Editing a minibinder against a bacterial response regulator

The target is a bacterial response regulator, or possibly one domain of it, from a two-component signalling system. Its binding site runs along one helix and across a neighbouring loop to the start of another helix.

Target sequence: MHMPEAFPAILVLDDEERVRELLIDYLSEFDEFELRGAGSGEEALEQLKERPALLSVVDMRLPGMDGADFIESATAARLCHHFIIHTGSVDFSVSRPLKDLGLTQEDVFYKPADAARMLERIRVLIKGEGG

The starting design is a helical minibinder of 77 residues: SRRALINEIRRLYVDYTNEYKRLRAEALARGDYGRVERLERAFEEFFDWYYLFMKVVRAGGELDDLAAKLRELAARL

Backbone model:
Amino acid sequence: MHMPEAFPAILVLDDEERVRELLIDYLSEFDEFELRGAGSGEEALEQLKERPALLSVVDMRLPGMDGADFIESATAARLCHHFIIHTGSVDFSVSRPLKDLGLTQEDVFYKPADAARMLERIRVLIKGEGG
Amino acid sequence: SRRALINEIRRLYVDYTNEYKRLRAEALARGDYGRVERLERAFEEFFDWYYLFMKVVRAGGELDDLAAKLRELAARL
């Protein structure tokens, strides 16, 4: 009897439901990930406290707790190790505090983003954890 | 085939999005805010139809008319 392997958990944090659903649906097609969604940074942190995730895709413009605050909080609490930034801000660049947490411009995808390119980056980050 | 059509429309969305970003940036650089507004409205219409297309993909429904609509909208950009 062959037991299924556990999939790495990916949290998609975006307050725009349609953007969140399209990305989750796309990533789910590959049978490689356990997908979760959250509409606010506060909701995302609550989910992660119950069960950590390996990677989060983070919308930087959120009502309430913004994406940078979420990334800092999740990292400090060791609830998530990798981040992909998914931002509508064409002028966004990775700030010094986020660089100190290990993020680079390779982790930034500007809305509307090519989900296949995002998947490629996700696989690189996750494979680095397994290797 | 159904898979091929879905892949075509995903590629169309990527191509449309890249062209939209380029045209919007050009309009902004020239201060052509009327064109920016028209481009933004065109993108929102395309996104609404693309979202509907993907919902119908998930439901197993018919795709030909939706794909034709998306091709038509993309050609107008």
């Amino acid at each position: 009897m062959h037991m299924p392997e556990a999939f790495p958990a990916i949290l998609v944090l975006d307050d725009e439901e349609r953007v969140r659903e399209l990305l989750i649906d796309y990533l789910s097609e590959f049978d490689e990930f356990e997908l979760r969604g959250a509409g606010s940074g506060e909701e995302a942190l609550e989910q992660l406290k119950e069960r950590p995730a390996l990677l989060s895709v983070v919308d930087m413009r959120l009502p309430g707790m913004d994406g940078a605050d979420f990334i800092e909080s999740a990292t400090a609490a060791r609830l998530c190790h990798h981040f992909i930034i998914h931002t509508g801000s064409v002028d966004f660049s990775v700030s010094r505090p986020l660089k100190d947490l290990g993020l680079t411009q390779e982790d930034v995808f500007y809305k509307p983003a090519d989900a296949a390119r995002m998947l490629e980056r996700i696989r690189v980050l996750i494979k680095g954890e397994g290797g | 085939s159904r898979r091929a059509l879905i892949n075509e429309i995903r590629r169309l969305y990527v191509d449309y999005t890249n062209e939209y970003k380029r045209l919007r940036a050009e309009a902004l650089a020239r201060g052509d805010y009327g064109r920016v507004e028209r481009l933004e409205r065109a993108f929102e219409e395309f996104f609404d139809w693309y979202y509907l297309f993907m919902k119908v993909v998930r439901a197993g429904g018919e795709l030909d008319d939706l794909a034709a609509k998306l091709r038509e909208l993309a050609a107008r950009l």

Every structure and effect on binding here is a computed estimate, plausible but never measured.

At the start, the binder's first helix reaches the target's Tyr26 and Glu29 and the loop around Pro112. Its second helix lies against the target's Arg18, Glu21, Leu22 and Asp25. Each round edits the best design so far, called the working design, and is compared with it.

Round 1 tries Tyr51Lys in the binder's second helix, which is predicted to be strongly deleterious. The tyrosine rests against the target's Arg18 and Leu22 and hydrogen bonds to Glu21. With lysine, no reliable bound arrangement emerges. Lysine could in principle pair with Glu21, but a flexible, charged chain probably makes a poor substitute for the ring.

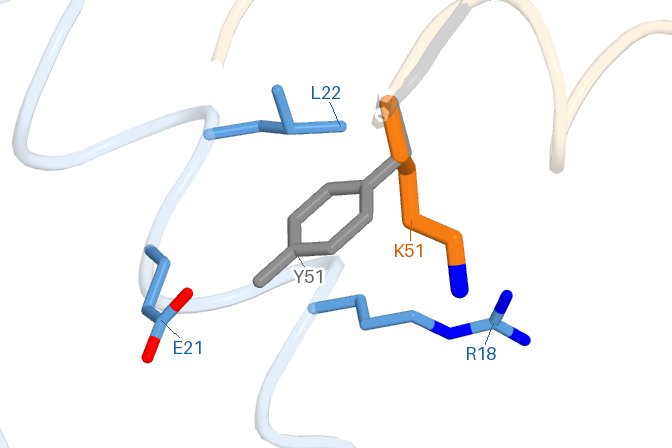
Tyr51Lys laid onto the earlier pose, with the old side chain gray, the new one orange, and target Arg18, Glu21 and Leu22 blue. The close-ups each come from a single predicted structure, whose polar contacts are dashed; only those that persist from model to model count as bonds in the text.

In round 2, Arg58Glu is predicted to be deleterious. This second-helix arginine lies against the target's Asp25 and forms a salt bridge with it. Glutamate leaves the binder's placement uncertain, plausibly because it turns that attraction into repulsion.

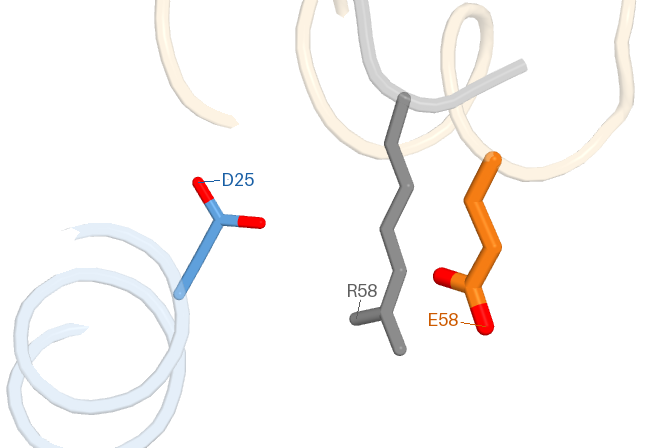
Arg58Glu beside target Asp25.

Round 3 makes Phe43Ile, also in the second helix, and the prediction is deleterious. Phenylalanine sits against the target's Pro112, which isoleucine only grazes. Other contacts rearrange: binder Phe47 trades the target's Leu22 for Pro112, and the target's Asp114 loses binder Val14 but gains a hydrogen bond from Asn18. Aromatic rings stack well on proline, and the shorter side chain may lack the reach.

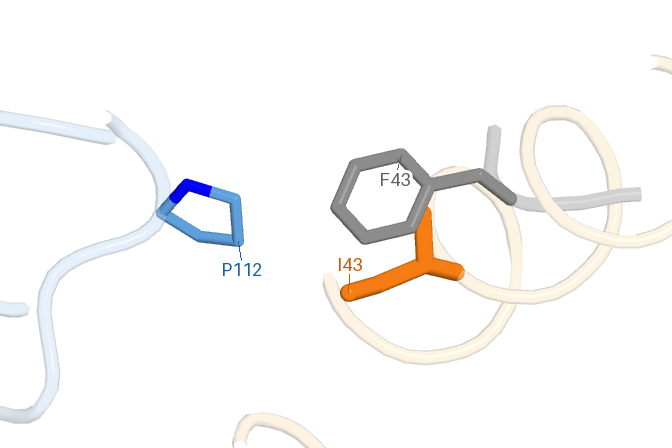
Phe43Ile beside target Pro112.

Tyr51Ile, in round 4, is predicted to be strongly deleterious. The tyrosine's contacts with the target's Arg18, Glu21 and Leu22 give way to a poorly defined complex. Together with the lysine result, this suggests that neither charge nor hydrophobicity alone replaces a broad ring tipped with a hydroxyl.

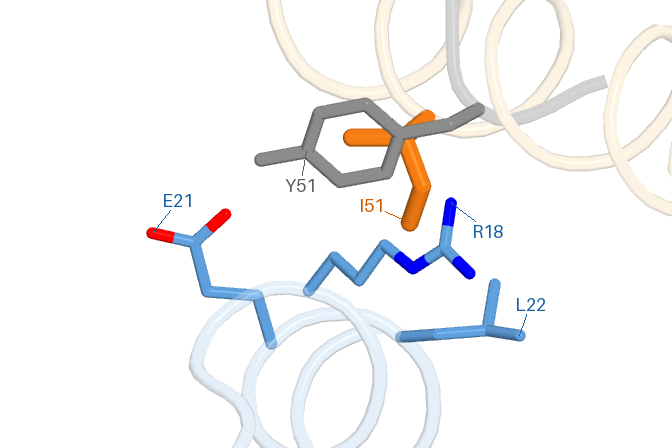
Tyr51Ile with target Arg18, Glu21 and Leu22.

Round 5 tries Thr17Gln in the first helix, which is predicted to be beneficial. Glutamine keeps threonine's contact with the target's Pro112 and adds a hydrogen bond to the backbone of Ala113. Its extra length probably brings a polar group within reach of the loop. Gln17 joins the working design.

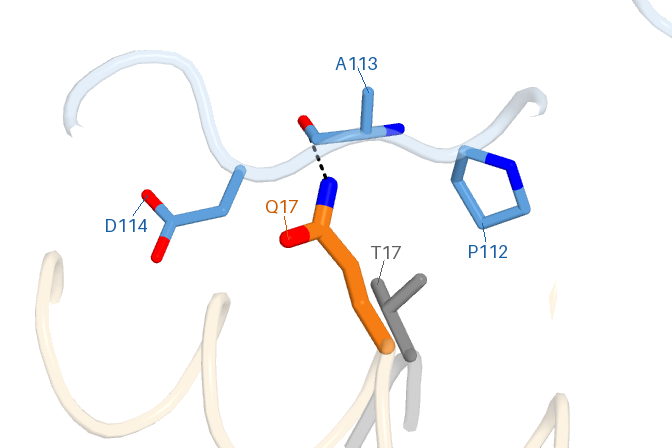
Thr17Gln with target Pro112, Ala113 and Asp114.

For Gln17Tyr, in round 6, the prediction is strongly deleterious. Tyrosine touches the target's Lys111 and Pro112 but gives up the bond to Ala113. Binder Val14 and Tyr20 lose loop contacts, and binder Lys21 loses its hydrogen bond to the target's Tyr110 backbone. The ring seems to fit at its neighbours' expense.

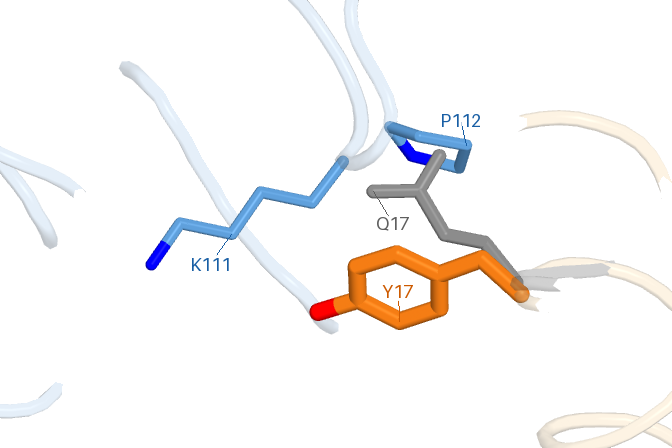
Gln17Tyr with target Lys111 and Pro112, the old binder laid onto the new pose.

Round 7 brings Arg10Trp to the first helix and is predicted to be strongly deleterious. The edit removes a salt bridge to the target's Glu29, and the binder has no dependable placement. In this version of the binder, tryptophan apparently does not make up for the loss.

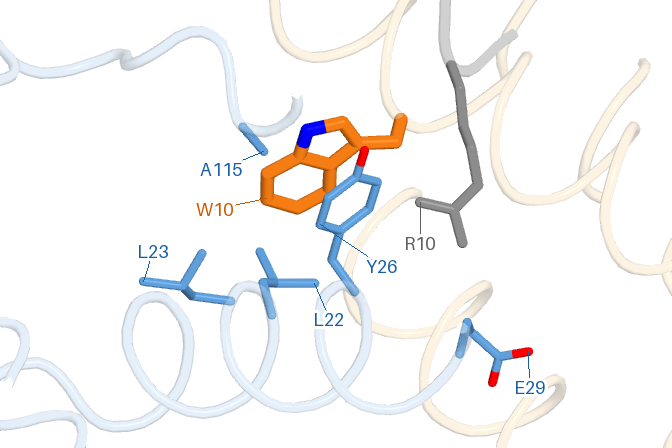
Arg10Trp with target Leu22, Leu23, Tyr26, Glu29 and Ala115.

In round 8, Tyr50Phe in the second helix is predicted to be neutral. Either ring rests on the target's Leu22, so the hydroxyl seems to add little at this nonpolar contact. The working design keeps Tyr50.

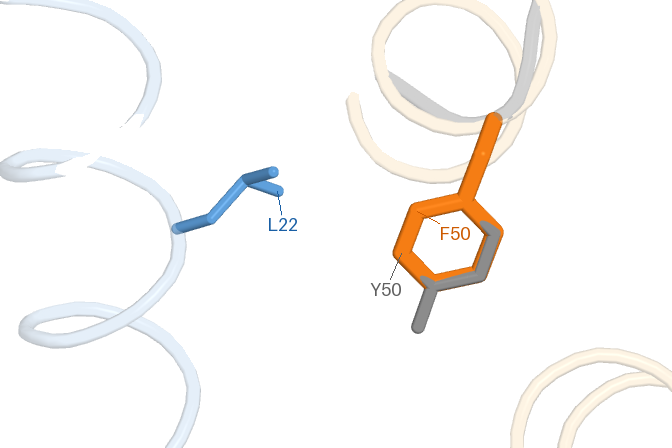
Tyr50Phe beside target Leu22.

Round 9 tries Tyr33Arg, with a neutral prediction. Neither side chain at this second-helix position makes lasting contact with the target, which may explain the tolerance. Binder Tyr51 gains packing against the target's Glu21, but the edit is not kept.

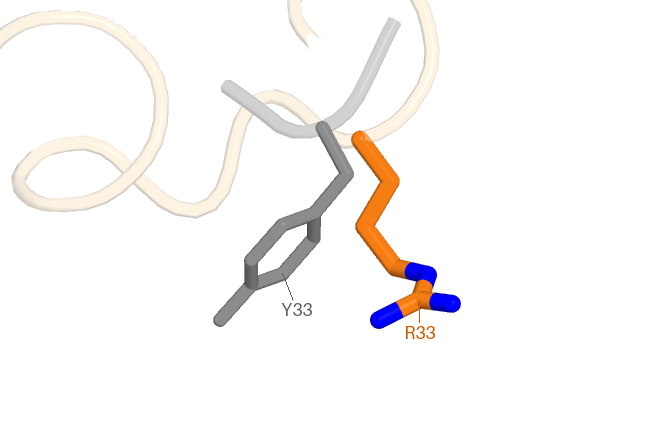
Tyr33Arg, with no target residue close enough to draw.

Round 10 combines Gln17Glu with Arg71Trp, and the pair is predicted to be strongly deleterious. The complex becomes uncertain. Glutamate cannot donate a hydrogen bond to the target's Ala113 backbone as glutamine can, and it brings negative charge near Asp114. Binder Arg71, in the third helix, has no persistent target contact to lose. Position 17 is thus the likelier cause, although the two effects cannot be separated.

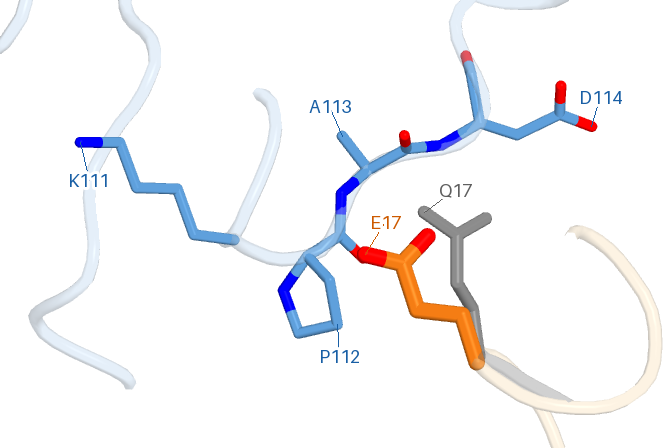
Gln17Glu laid onto the earlier pose, with target Lys111, Pro112, Ala113 and Asp114.

Phe47Gln, in round 11, is predicted to be strongly deleterious. From the second helix, phenylalanine covers the target's Arg18 and Leu22, whereas the glutamine variant finds no convincing fit. A polar amide is presumably a poor partner for leucine and the hydrocarbon stretch of arginine.

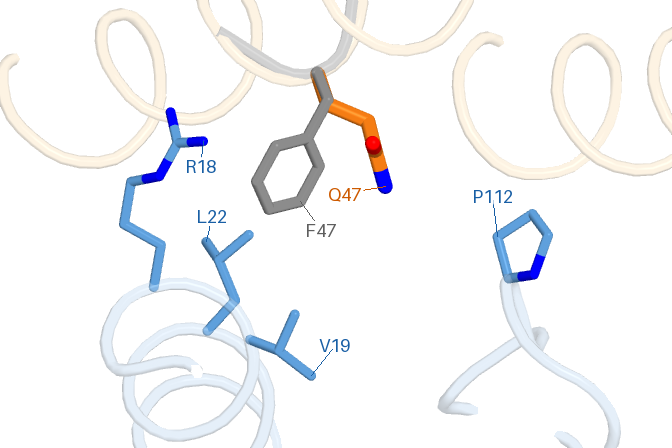
Phe47Gln laid onto the earlier pose, with target Arg18, Val19, Leu22 and Pro112.

Round 12 makes Val57Ala in the second helix, and the prediction is beneficial. Neither residue consistently touches the target, so contacts do not explain the gain. Alanine suits helices better than valine does, which might help the binder's own fold. Ala57 is carried forward.

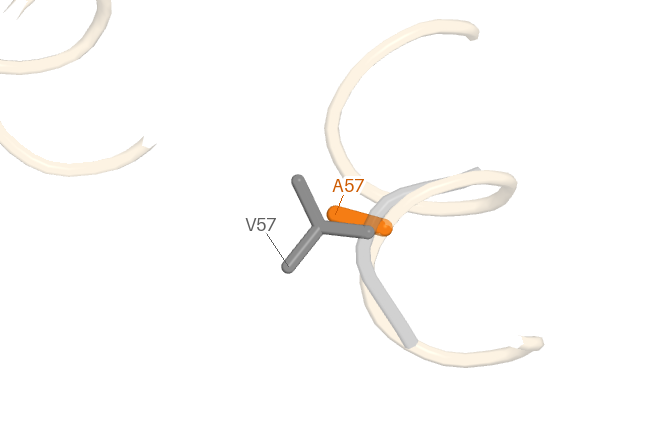
Val57Ala, with no target residue near enough to show.

In round 13, Phe43Val is predicted to be strongly deleterious. The ring that meets the target's Pro112 is removed, and the binder can no longer be placed reliably. Valine is smaller than isoleucine, so this fits the idea from round 3 that the position needs reach and surface area.

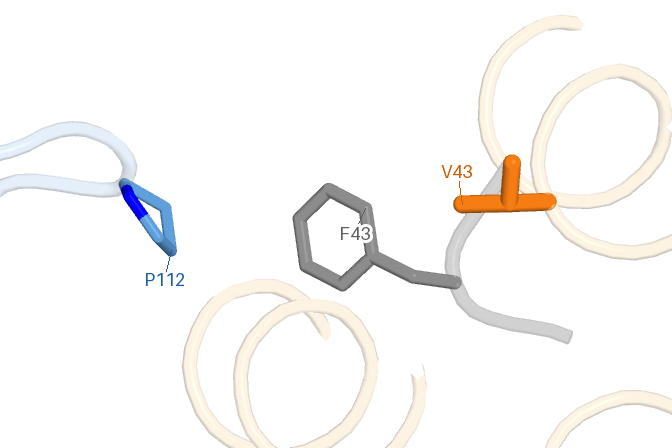
Phe43Val beside target Pro112.

Round 14 pairs Arg10Trp with Tyr50Phe, and together they are predicted to be beneficial. In place of arginine's salt bridge to the target's Glu29, tryptophan nestles against Leu22, Tyr26 and Ala115 and hydrogen bonds to the Ala113 backbone, chemistry that suits a large ring with an NH group. Binder Phe50 stays on Leu22. The whole binder shifts, bringing its Arg3 to the target's Glu29 backbone and Phe30, and its Ile6 to Tyr26. Meanwhile, binder Gln17 loses its bond to Ala113, Val14 leaves the target's Asp114, and Tyr20 leaves the target's Pro112.

Both edits enter the working design. Separately, they are predicted to be strongly deleterious and neutral, but those rounds precede Val57Ala. Tryptophan's fit may therefore depend on Phe50, Ala57 or both, and no single edit can take the credit.

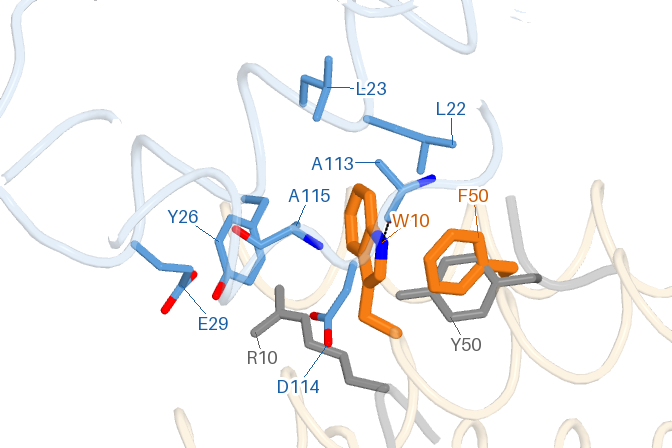
Arg10Trp and Tyr50Phe with target Leu22, Leu23, Tyr26, Glu29, Ala113, Asp114 and Ala115.

For Gln17Thr with Leu52Glu, in round 15, the prediction is neutral. Threonine touches the target's Pro112 as glutamine does, and position 52 in the second helix has no lasting target contact either way. Binder Lys55 loses its salt bridges to the target's Glu21 and Asp25. Glutamine may matter less now that its backbone bond is gone, though the edits could also offset each other. Neither is kept.

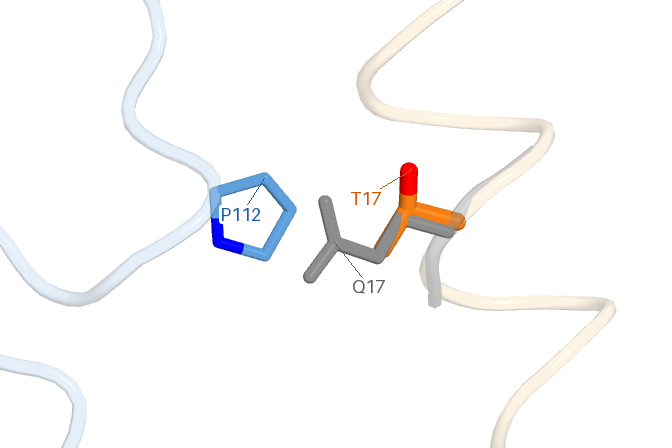
Gln17Thr beside target Pro112.

Round 16 tries Arg11Glu with Arg58Pro, a pair predicted to be strongly deleterious. Beforehand, Arg11 in the first helix only brushes the target's Asp114, while Arg58 forms a salt bridge with the target's Asp25 and touches Ser28. Afterwards there is no trustworthy complex. Proline removes the bridge and may distort the helix, and glutamate may repel Asp114, so either could contribute.

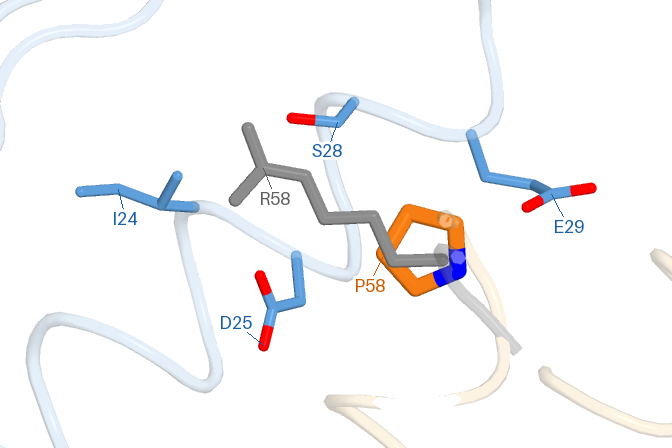
Arg58Pro with target Ile24, Asp25, Ser28 and Glu29.

In round 17, Trp10Asp and Gln17Phe together are predicted to be strongly deleterious. The binder's position becomes unclear. Aspartate puts a small, charged group where tryptophan covers the target's Leu22, Tyr26 and Ala115. Phenylalanine puts a ring beside the target's Pro112, recalling round 6. Both are plausible causes.

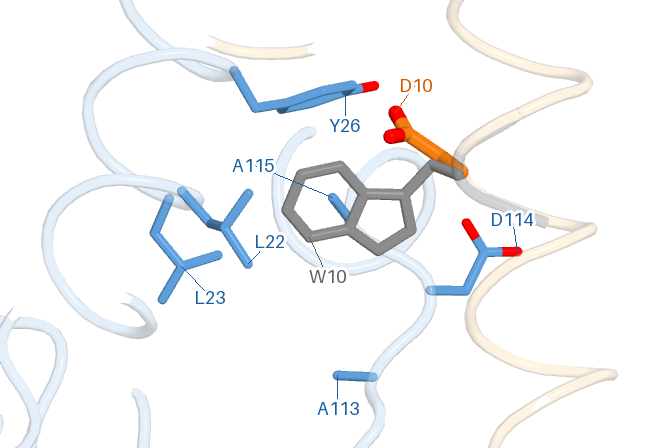
Trp10Asp laid onto the earlier pose, with target Leu22, Leu23, Tyr26, Ala113, Asp114 and Ala115.

Round 18 makes Val14Trp in the first helix, and the prediction is strongly deleterious. Valine now sits against the target's Pro112, and the tryptophan variant yields no reliable arrangement. There is probably too little room beside the loop for so large a side chain.

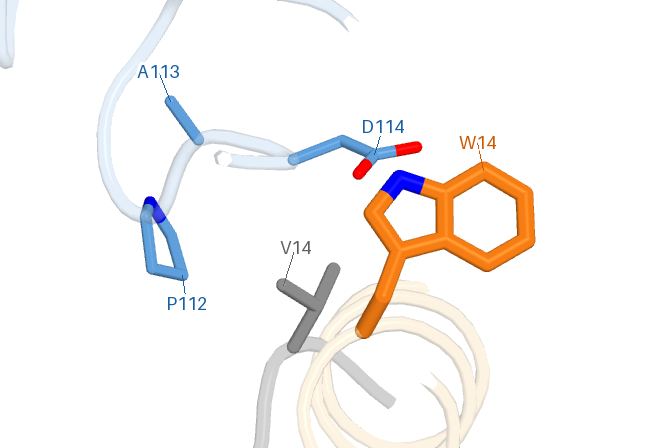
Val14Trp with target Pro112, Ala113 and Asp114.

The best design overall is the one from round 14, carrying Arg10Trp, Thr17Gln, Tyr50Phe and Val57Ala. It is predicted to be far better than the start, and its interface is modelled with confidence.

Final sequence: SRRALINEIWRLYVDYQNEYKRLRAEALARGDYGRVERLERAFEEFFDWFYLFMKVARAGGELDDLAAKLRELAARL

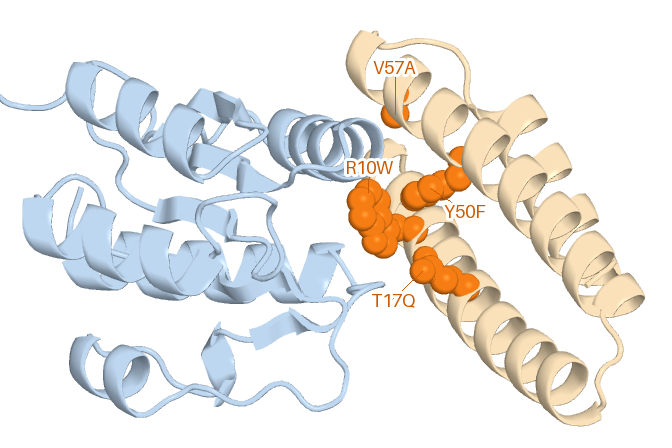
The final complex, with the target pale blue, the binder pale orange and side chains that differ from the start as orange spheres.

Against this target, the predictions favor a nonpolar cluster around its Leu22, supplied by binder Trp10, Phe47, Phe50, Tyr51 and Met54. Positions 47 and 51 do best with their aromatic rings, with Tyr51 also bonding to the target's Glu21, while position 50 accepts either tested ring when edited alone. Tryptophan at 10 links the target's helix and loop, but is favored only in the design that also has Phe50 and Ala57. At the edges, the modelled charges are complementary: binder Arg58 meets the target's Asp25, and binder Asp48 meets its Arg18.

Near the target's Pro112 loop, the predictions favor phenylalanine at binder position 43, a compact residue at 14, and an uncharged polar one such as glutamine at 17. They argue against bulky rings at 14 or 17, replacing the rings at 43, 47 or 51 with smaller or nonaromatic side chains, and pointing negative charge at the target's acidic residues.